# Editing a nanobody against a bacterial DUF2789 protein

The starting design is a 115-residue nanobody with no settled way of sitting on its target, a bacterial DUF2789 domain-containing protein. Every structure and change in binding here comes from a computational model judging predicted interfaces, not from measurement.

The target, possibly one domain of a longer protein: MDTVIPDFTSLFAQLGLDNDDRAIEQFIDTHKLPANVRIAEAPYWNTSQRLFFEEAITQDAQWAETIEHLDSALHM

The starting nanobody: QVQLQESGGGLVQAGGSLRLSCAVSGITDRIKYSYWYRQAPGKQRELVAIISGSGKARYADSAKGRFTISRDNTKNTVYLQMDNLKPEDTAVYYCNAESSGSRYWGQGTQVTVSS

The predicted pose of the binder on its target:
């Protein structure tokens, strides 16, 4: 059964971050990005996290929409 | 089957107000995040507002101070109150909802703001 569910909870787990609702909200509030910095270019990712974004954006369409939602939220 | 139905769009003069609704049916889990996007002709879709399951609202700079996102958990309905509308707000507005790892889109509702 291949039921990967691409939501914020799953995305944060993939990034190795706390993924309960409060932790996700706190992350968004404390990691805002300037308008000219896309999420994959953010300065706070470690090497594994940066590799994940590069692979997911170019190779794995299932994550692309969820990554775009997070990218957008970080610019609000 | 989960369905999202937007309503409340229409034609309005600049300075006017509209309230968009997004009714969610068929969902068995709590809605975790709800979003309003908009897309004007020839432009990229942009996120306008987010509301979390706890009720925390976030807004794009273009919407701050004029738009208010809210939700009614008893009706599984998300609202976007749009005040002081400008011609630049003309777009198709889409709701999107996230629940237990699934995301759902509505069909969109047209908002047209005339000068």
């Amino acid at each position: 059964m291949d039921t990967v569910i691409p939501d914020f909870t799953s995305l944060f787990a993939q990034l190795g971050l706390d993924n309960d609702d409060r932790a996700i909200e706190q992350f968004i509030d404390t990691h805002k990005l300037p308008a000219n910095v896309r999420i994959a270019e953010a300065p706070y990712w470690n090497t594994s996290q940066r590799l994940f974004f590069e692979e997911a954006i170019t190779q794995d369409a299932q994550w692309a929409e969820t990554i775009e939602h997070l990218d957008s939220a970080l610019h609000m | 089957q989960v369905q999202l139905q937007e309503s409340g769009g229409g034609l309005v003069q600049a300075g006017g107000s509209l309230r968009l609704s997004c009714a969610v049916s068929g969902i068995t889990d709590r809605i975790k995040y709800s979003y309003w996007y908009r897309q004007a002709p020839g432009k990229q879709r942009e996120l306008v507002a987010i509301i979390s399951g706890s009720g925390k609202a976030r807004y794009a700079d273009s919407a701050k101070g004029r738009f208010t996102i809210s939700r009614d958990n008893t009706k599984n309905t998300v609202y976007l109150q749009m005040d002081n509308l400008k011609p630049e707000d003309t777009a198709v507005y889409y709701c999107n909802a996230e629940s237990s790892g699934s995301r759902y889109w509505g069909q969109g509702t047209q908002v047209t703001v005339s000068s």

Residues are numbered sequentially along each chain, not by an antibody scheme. Each variant is built on the incumbent, the best design so far, and compared with it.

## 1. E98M

E98M, in CDR3, sends computed binding down. It trades an acid for a flexible hydrophobic side chain, but neither design has a reliable pose, so contacts cannot explain the drop. The starting design remains the incumbent.

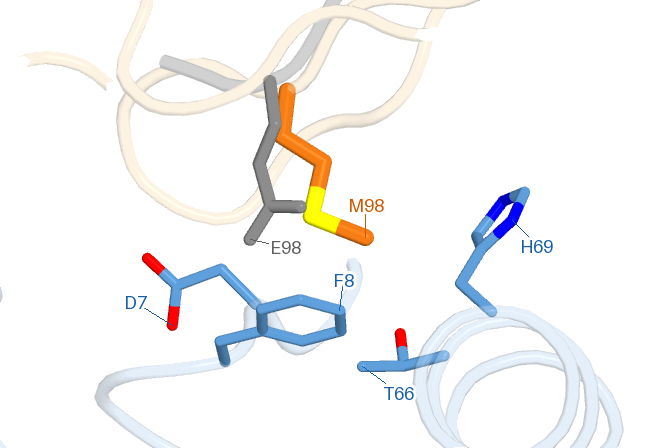
E98M beside target D7, F8, T66 and H69, with the old side chain gray, the new one orange and the target's residues blue. Here and below, any dashes link polar atoms that lie close in one sampled model; the description keeps to bonds found in a majority of the models.

## 2. Y59F

With Y59F in CDR2, the modelled interaction is about the same. The ring loses its hydroxyl, the nanobody's placement stays uncertain, and the edit is dropped.

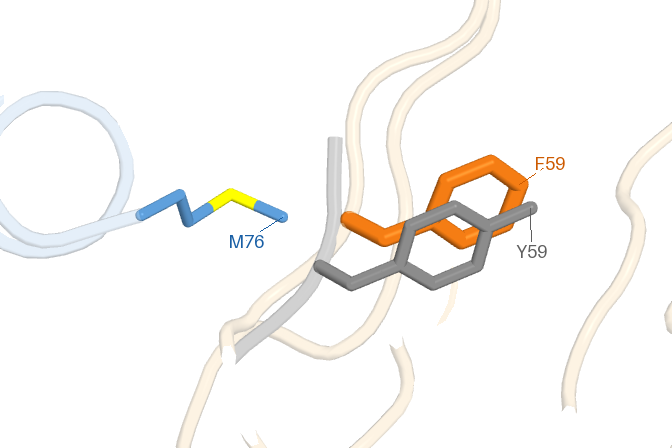
Y59F shown with target M76.

## 3. Y33F

Y33F, in CDR1, makes the modelled interaction stronger. The nanobody now takes a definite pose, with F33 against target F8, I24 and I28. These three form a hydrophobic patch, which plausibly suits a bare ring better than one with a hydroxyl needing a hydrogen-bond partner. This variant becomes the incumbent.

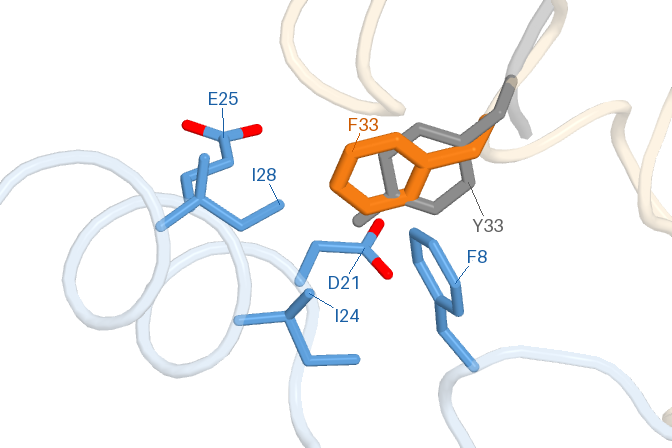
Y33F among target F8, D21, I24, E25 and I28.

## 4. G101H

Computed binding goes down with G101H in CDR3. The incumbent's G101 hydrogen-bonds to target D7 through its backbone, including a direct backbone-to-backbone link. With histidine, the pose becomes uncertain. Such a close approach may depend on glycine's tiny size or its freedom to bend, and G101 stays.

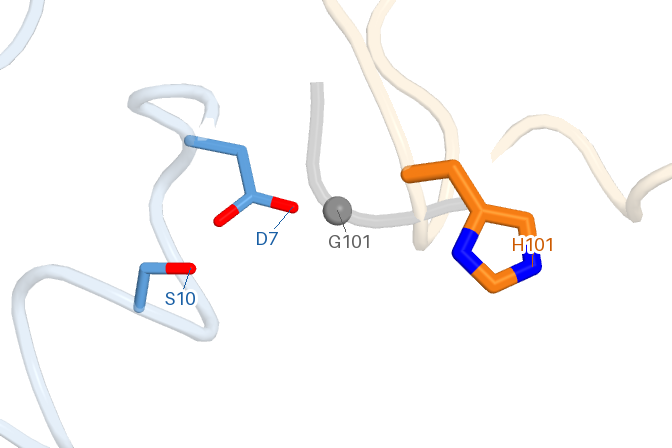
G101H near target D7 and S10.

## 5. G101E

G101E puts glutamate at the same spot, and the modelled interaction gets weaker. Again no dependable pose emerges. An acid beside target D7 could be repelled, but histidine also cost binding, so the loss of glycine is the likelier shared cause. The incumbent stands.

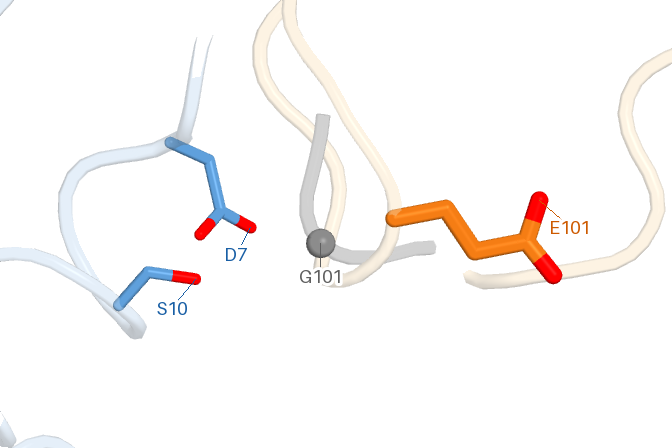
G101E, laid onto the earlier design's pose, with target D7 and S10.

## 6. R30Q

R30Q in CDR1 leaves computed binding essentially level. R30 forms a salt bridge with target D21, whereas Q30 finds no lasting partner, and the binder's K32 also loses its hydrogen bond to target T9. Those polar contacts appear to add little here, perhaps because water can replace them. R30 is retained.

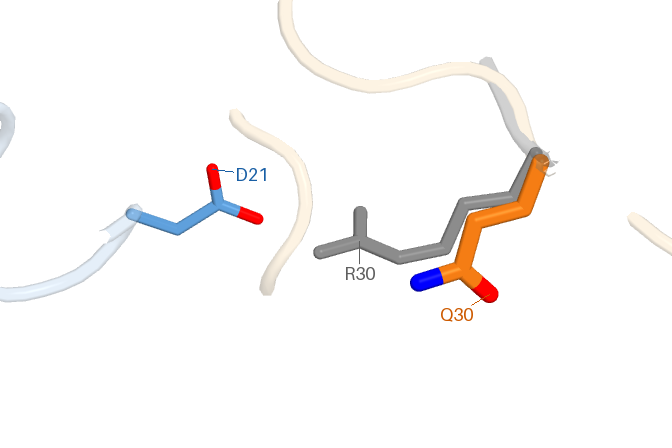
R30Q beside target D21.

## 7. Y35I, S52N and S102I

This variant combines Y35I in CDR1, S52N in CDR2 and S102I in CDR3, and computed binding falls sharply. In the incumbent, Y35 rests on target F8, S52 touches and hydrogen-bonds to target E25, and S102 only grazes the target's V4 to D7 loop.

The variant has no clear pose. Removing a ring from F8 or crowding E25 could be responsible, but the three edits cannot be separated. None is kept.

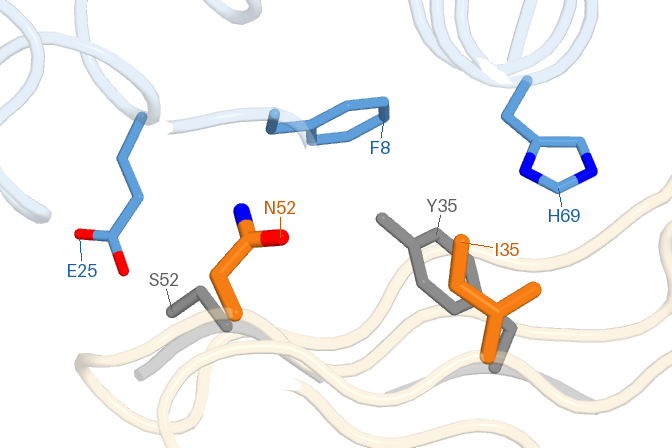
S52N and Y35I with target F8, E25 and H69.

## 8. S54P, K56L and R103Y

S54P and K56L in CDR2, together with R103Y in CDR3, make the modelled interaction much weaker. Beforehand, S54 hydrogen-bonds to target E25 through both side chain and backbone, and K56 forms a salt bridge with target D29. R103 pairs its backbone with target I5 and lies against I5 and H69.

Afterward the model cannot place the nanobody with confidence. Proline has no backbone NH to donate and leucine has no charge, so both seem poor partners for acids, though no single edit can be blamed. All three are discarded.

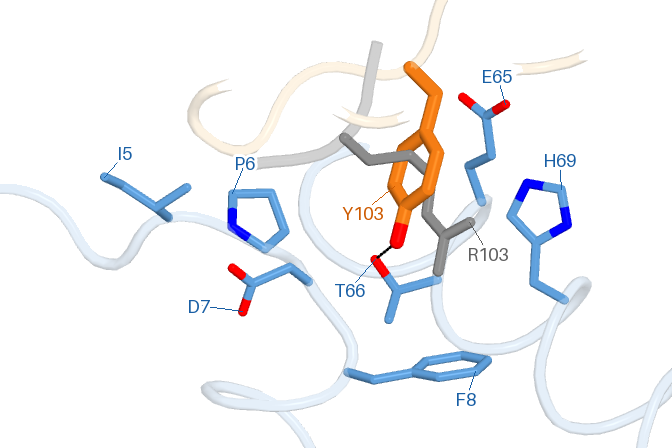
R103Y with target I5, P6, D7, F8, E65, T66 and H69.

## 9. E98Q

E98Q neutralizes the CDR3 acid, and computed binding goes down. E98 sits close to the like charge of target D7, packs against D7 and F8, and hydrogen-bonds to F8's backbone. Q98 keeps the packing and the bond without the repulsion.

The losses lie elsewhere: the binder's G101 and R103 give up their backbone pairings with target D7 and I5, and S54 loses its backbone bond to E25. R103 gains contacts with target E65, including a salt bridge, and with T66, but these apparently do not compensate. Glutamate may help hold CDR3 in register, and it stays.

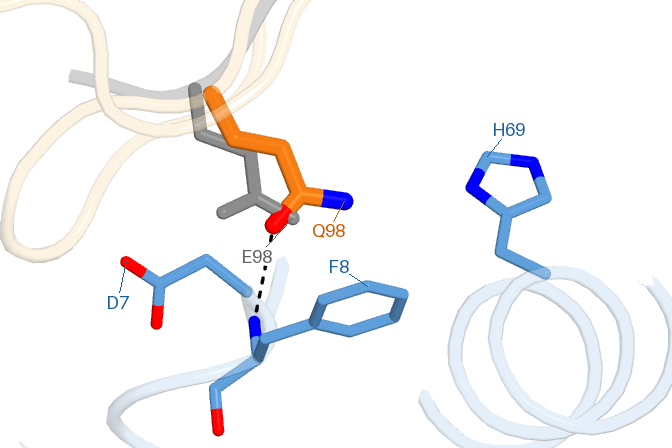
E98Q beside target D7, F8 and H69.

## 10. R103S

Shrinking a CDR3 side chain with R103S sends computed binding up. Serine keeps the backbone bond to target I5 while giving up arginine's packing on I5 and H69, and the binder's Y35 now reaches H69. The backbone seems to be what matters at this position, with a small side chain leaving room for neighbors. This is the new incumbent.

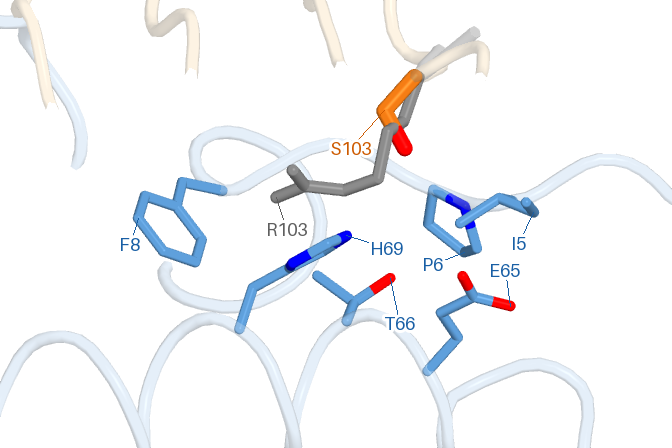
R103S with target I5, P6, F8, E65, T66 and H69.

## 11. G101Y

With G101Y, the modelled interaction gets far weaker. Glycine's backbone bonds to target D7 give way to an uncertain pose. Histidine, glutamate and tyrosine differ widely in chemistry yet all do this, which suggests little tolerance for a side chain here. Glycine stays.

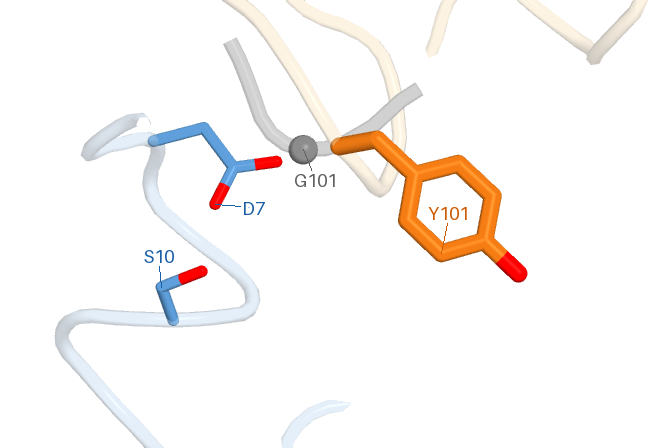
G101Y near target D7 and S10.

## 12. Y35H, S54N and S102T

Y35H, S54N and S102T make one edit in each CDR, and the modelled interaction gets stronger. H35 keeps a ring on target F8 but lacks tyrosine's contact with H69. N54 preserves the hydrogen bond to target E25, and T102, one methyl larger than serine, packs against target V4.

Elsewhere, the binder's L47 meets target A73 and S103 settles against I5. These conservative swaps may refine the fit, but this variant cannot assign the credit. All three carry forward.

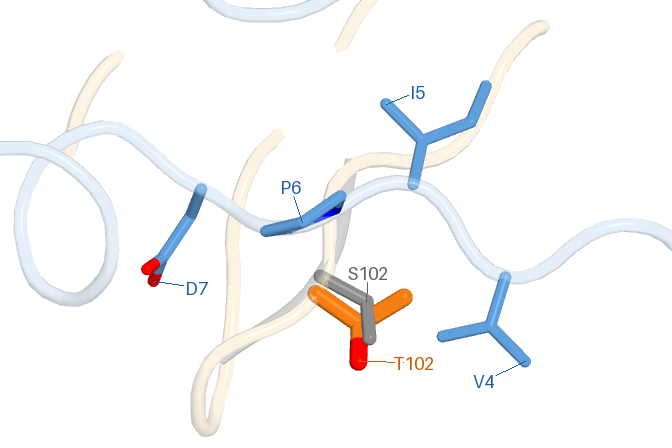
S102T along target V4, I5, P6 and D7.

## 13. R58W

Computed binding goes up with R58W in CDR2. Arginine packs against target E25 and I28, hydrogen-bonds to E25's backbone and forms a salt bridge with D29. Tryptophan keeps the packing, extends it to M76 and hydrogen-bonds to D29.

Its broad ring probably covers the hydrophobic surface better while its NH still serves the acid. The binder's I50 and N54 gain packing on target A73 and E25 respectively, while the L47–A73 and S103–I5 packing lapses. W58 joins the incumbent.

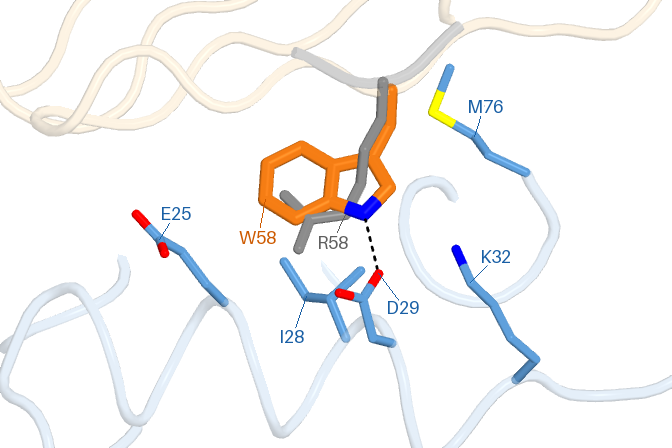
R58W with target E25, I28, D29, K32 and M76.

## 14. W58G

W58G removes that side chain, and computed binding drops steeply. Nothing remains at this position to cover target E25, I28 and M76, and the pose is no longer reliable. With tryptophan ahead of arginine and glycine far behind tryptophan, the site appears to reward a large packing surface. W58 is kept.

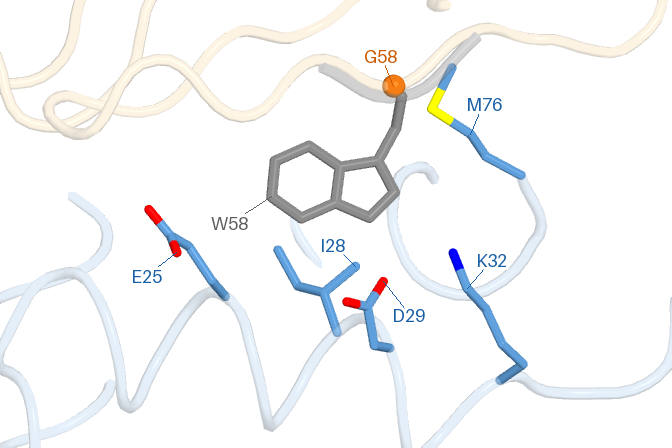
W58G, laid onto the earlier design's pose, with target E25, I28, D29, K32 and M76.

## 15. S103Y

S103Y, in CDR3, leaves the modelled interaction much weaker. Tyrosine keeps the backbone bond to target I5 and adds packing on I5, P6, D7 and H69. However, the binder's E98 loses its packing on target F8, and G101 loses its bond to S10.

The ring seems to gain its contacts by displacing the rest of the loop. That fits serine's advantage over arginine, and S103 stays.

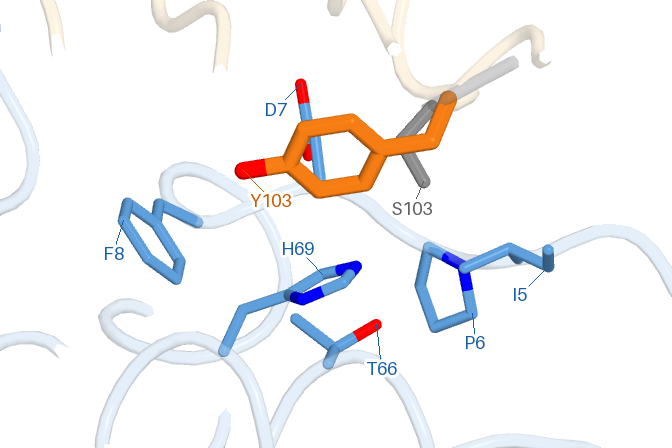
S103Y with target I5, P6, D7, F8, T66 and H69.

## 16. T102S

Reverting a CDR3 residue with T102S barely moves computed binding. Threonine's packing on target V4 gives way to a glancing touch along V4 to D7. The methyl therefore seems dispensable, hinting that variant 12 owes its gain to Y35H, S54N or both. The incumbent keeps T102.

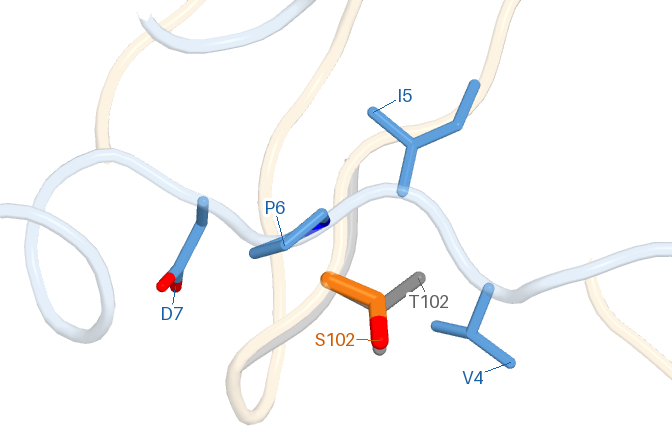
T102S along target V4, I5, P6 and D7.

## 17. N96L

N96L, at the base of CDR3, makes the modelled interaction stronger. Asparagine and leucine both only brush target H69, so direct contacts do not explain the gain.

Around them, the binder's L47 regains target A73, and S103 packs on I5 and hydrogen-bonds to P6's backbone. F33 loses contact with target I28, and Y37 loses a hydrogen bond to H69. Leucine may subtly reseat the nanobody, and this variant takes over as incumbent.

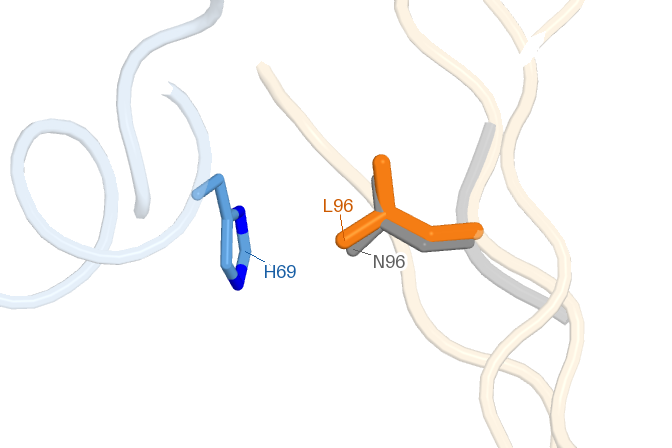
N96L near target H69.

## 18. K56Y

Computed binding goes down a long way with K56Y in CDR2. Lysine lies against target E25 and forms a salt bridge with D29, whereas the tyrosine variant has no settled pose. A flexible, positive side chain likely suits this acidic pair, which is also consistent with the loss in variant 8, where K56L was one of the edits. K56 remains.

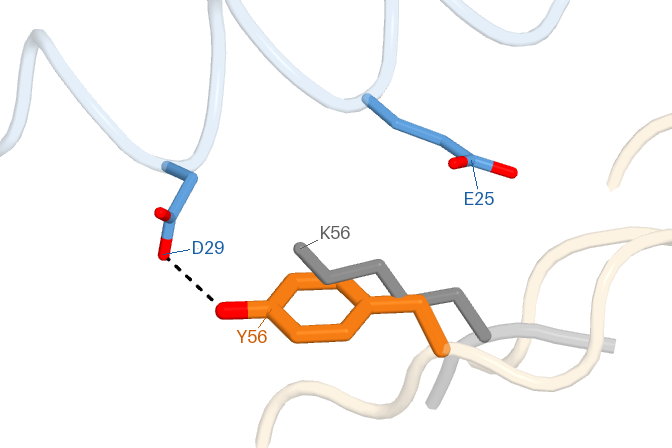
K56Y beside target E25 and D29.

## 19. E98Y

Placing a ring in CDR3 with E98Y makes the modelled interaction far weaker. Tyrosine still packs on target D7 and F8 but lacks glutamate's hydrogen bond to F8's backbone. Three more bonds go: binder K32 to target T9, G101 to S10, and S103 to P6.

New contacts from the binder's Y37 and L96 to target H69, and from S103 to I5's backbone, apparently fall short. As with glutamine, removing the like charge accompanies a disturbed hydrogen-bond network. E98 stays.

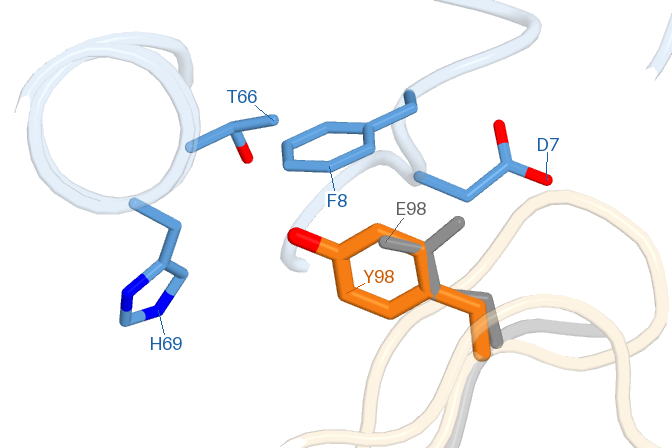
E98Y with target D7, F8, T66 and H69.

## The final design

The best design overall is variant 17, which carries Y33F, Y35H, S54N, R58W, N96L, S102T and R103S. Its computed binding is far above that of the start, and its interface is predicted with confidence.

Its sequence: QVQLQESGGGLVQAGGSLRLSCAVSGITDRIKFSHWYRQAPGKQRELVAIISGNGKAWYADSAKGRFTISRDNTKNTVYLQMDNLKPEDTAVYYCLAESSGTSYWGQGTQVTVSS

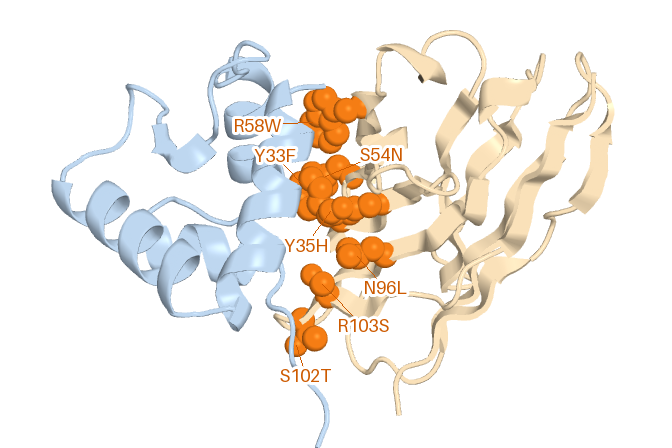
The final complex, with the target pale blue, the binder pale orange and the side chains that differ from the start as orange spheres.

## What this target wants from a binder

The predictions favor hydrophobic cover for the target's helical face. Binder F33, a ring without a hydroxyl, sits on target F8 and I24, with H35 also on F8. A large aromatic at binder position 58 spans target E25, I28 and M76. Binder L47 and I50 cover A73 and M76, and leucine is preferred to asparagine at 96. Framework residues Y37, R45 and W105 add contacts with target H69, E68 and E65, though none was varied.

At the target's acidic E25 and D29, the model favors hydrogen-bond donors and positive charge, supplied by binder S52, N54 and K56. The salt bridge from binder R30 to target D21 appears optional.

Along target I5 to S10, the predictions favor close backbone contact from CDR3: glycine at 101, a small residue at 103, either serine or threonine at 102, and glutamate at 98 despite the neighboring D7. The edits to avoid, by the model's account, are adding bulk at 101 or 103, replacing E98 or K56, and stripping the side chain from 58.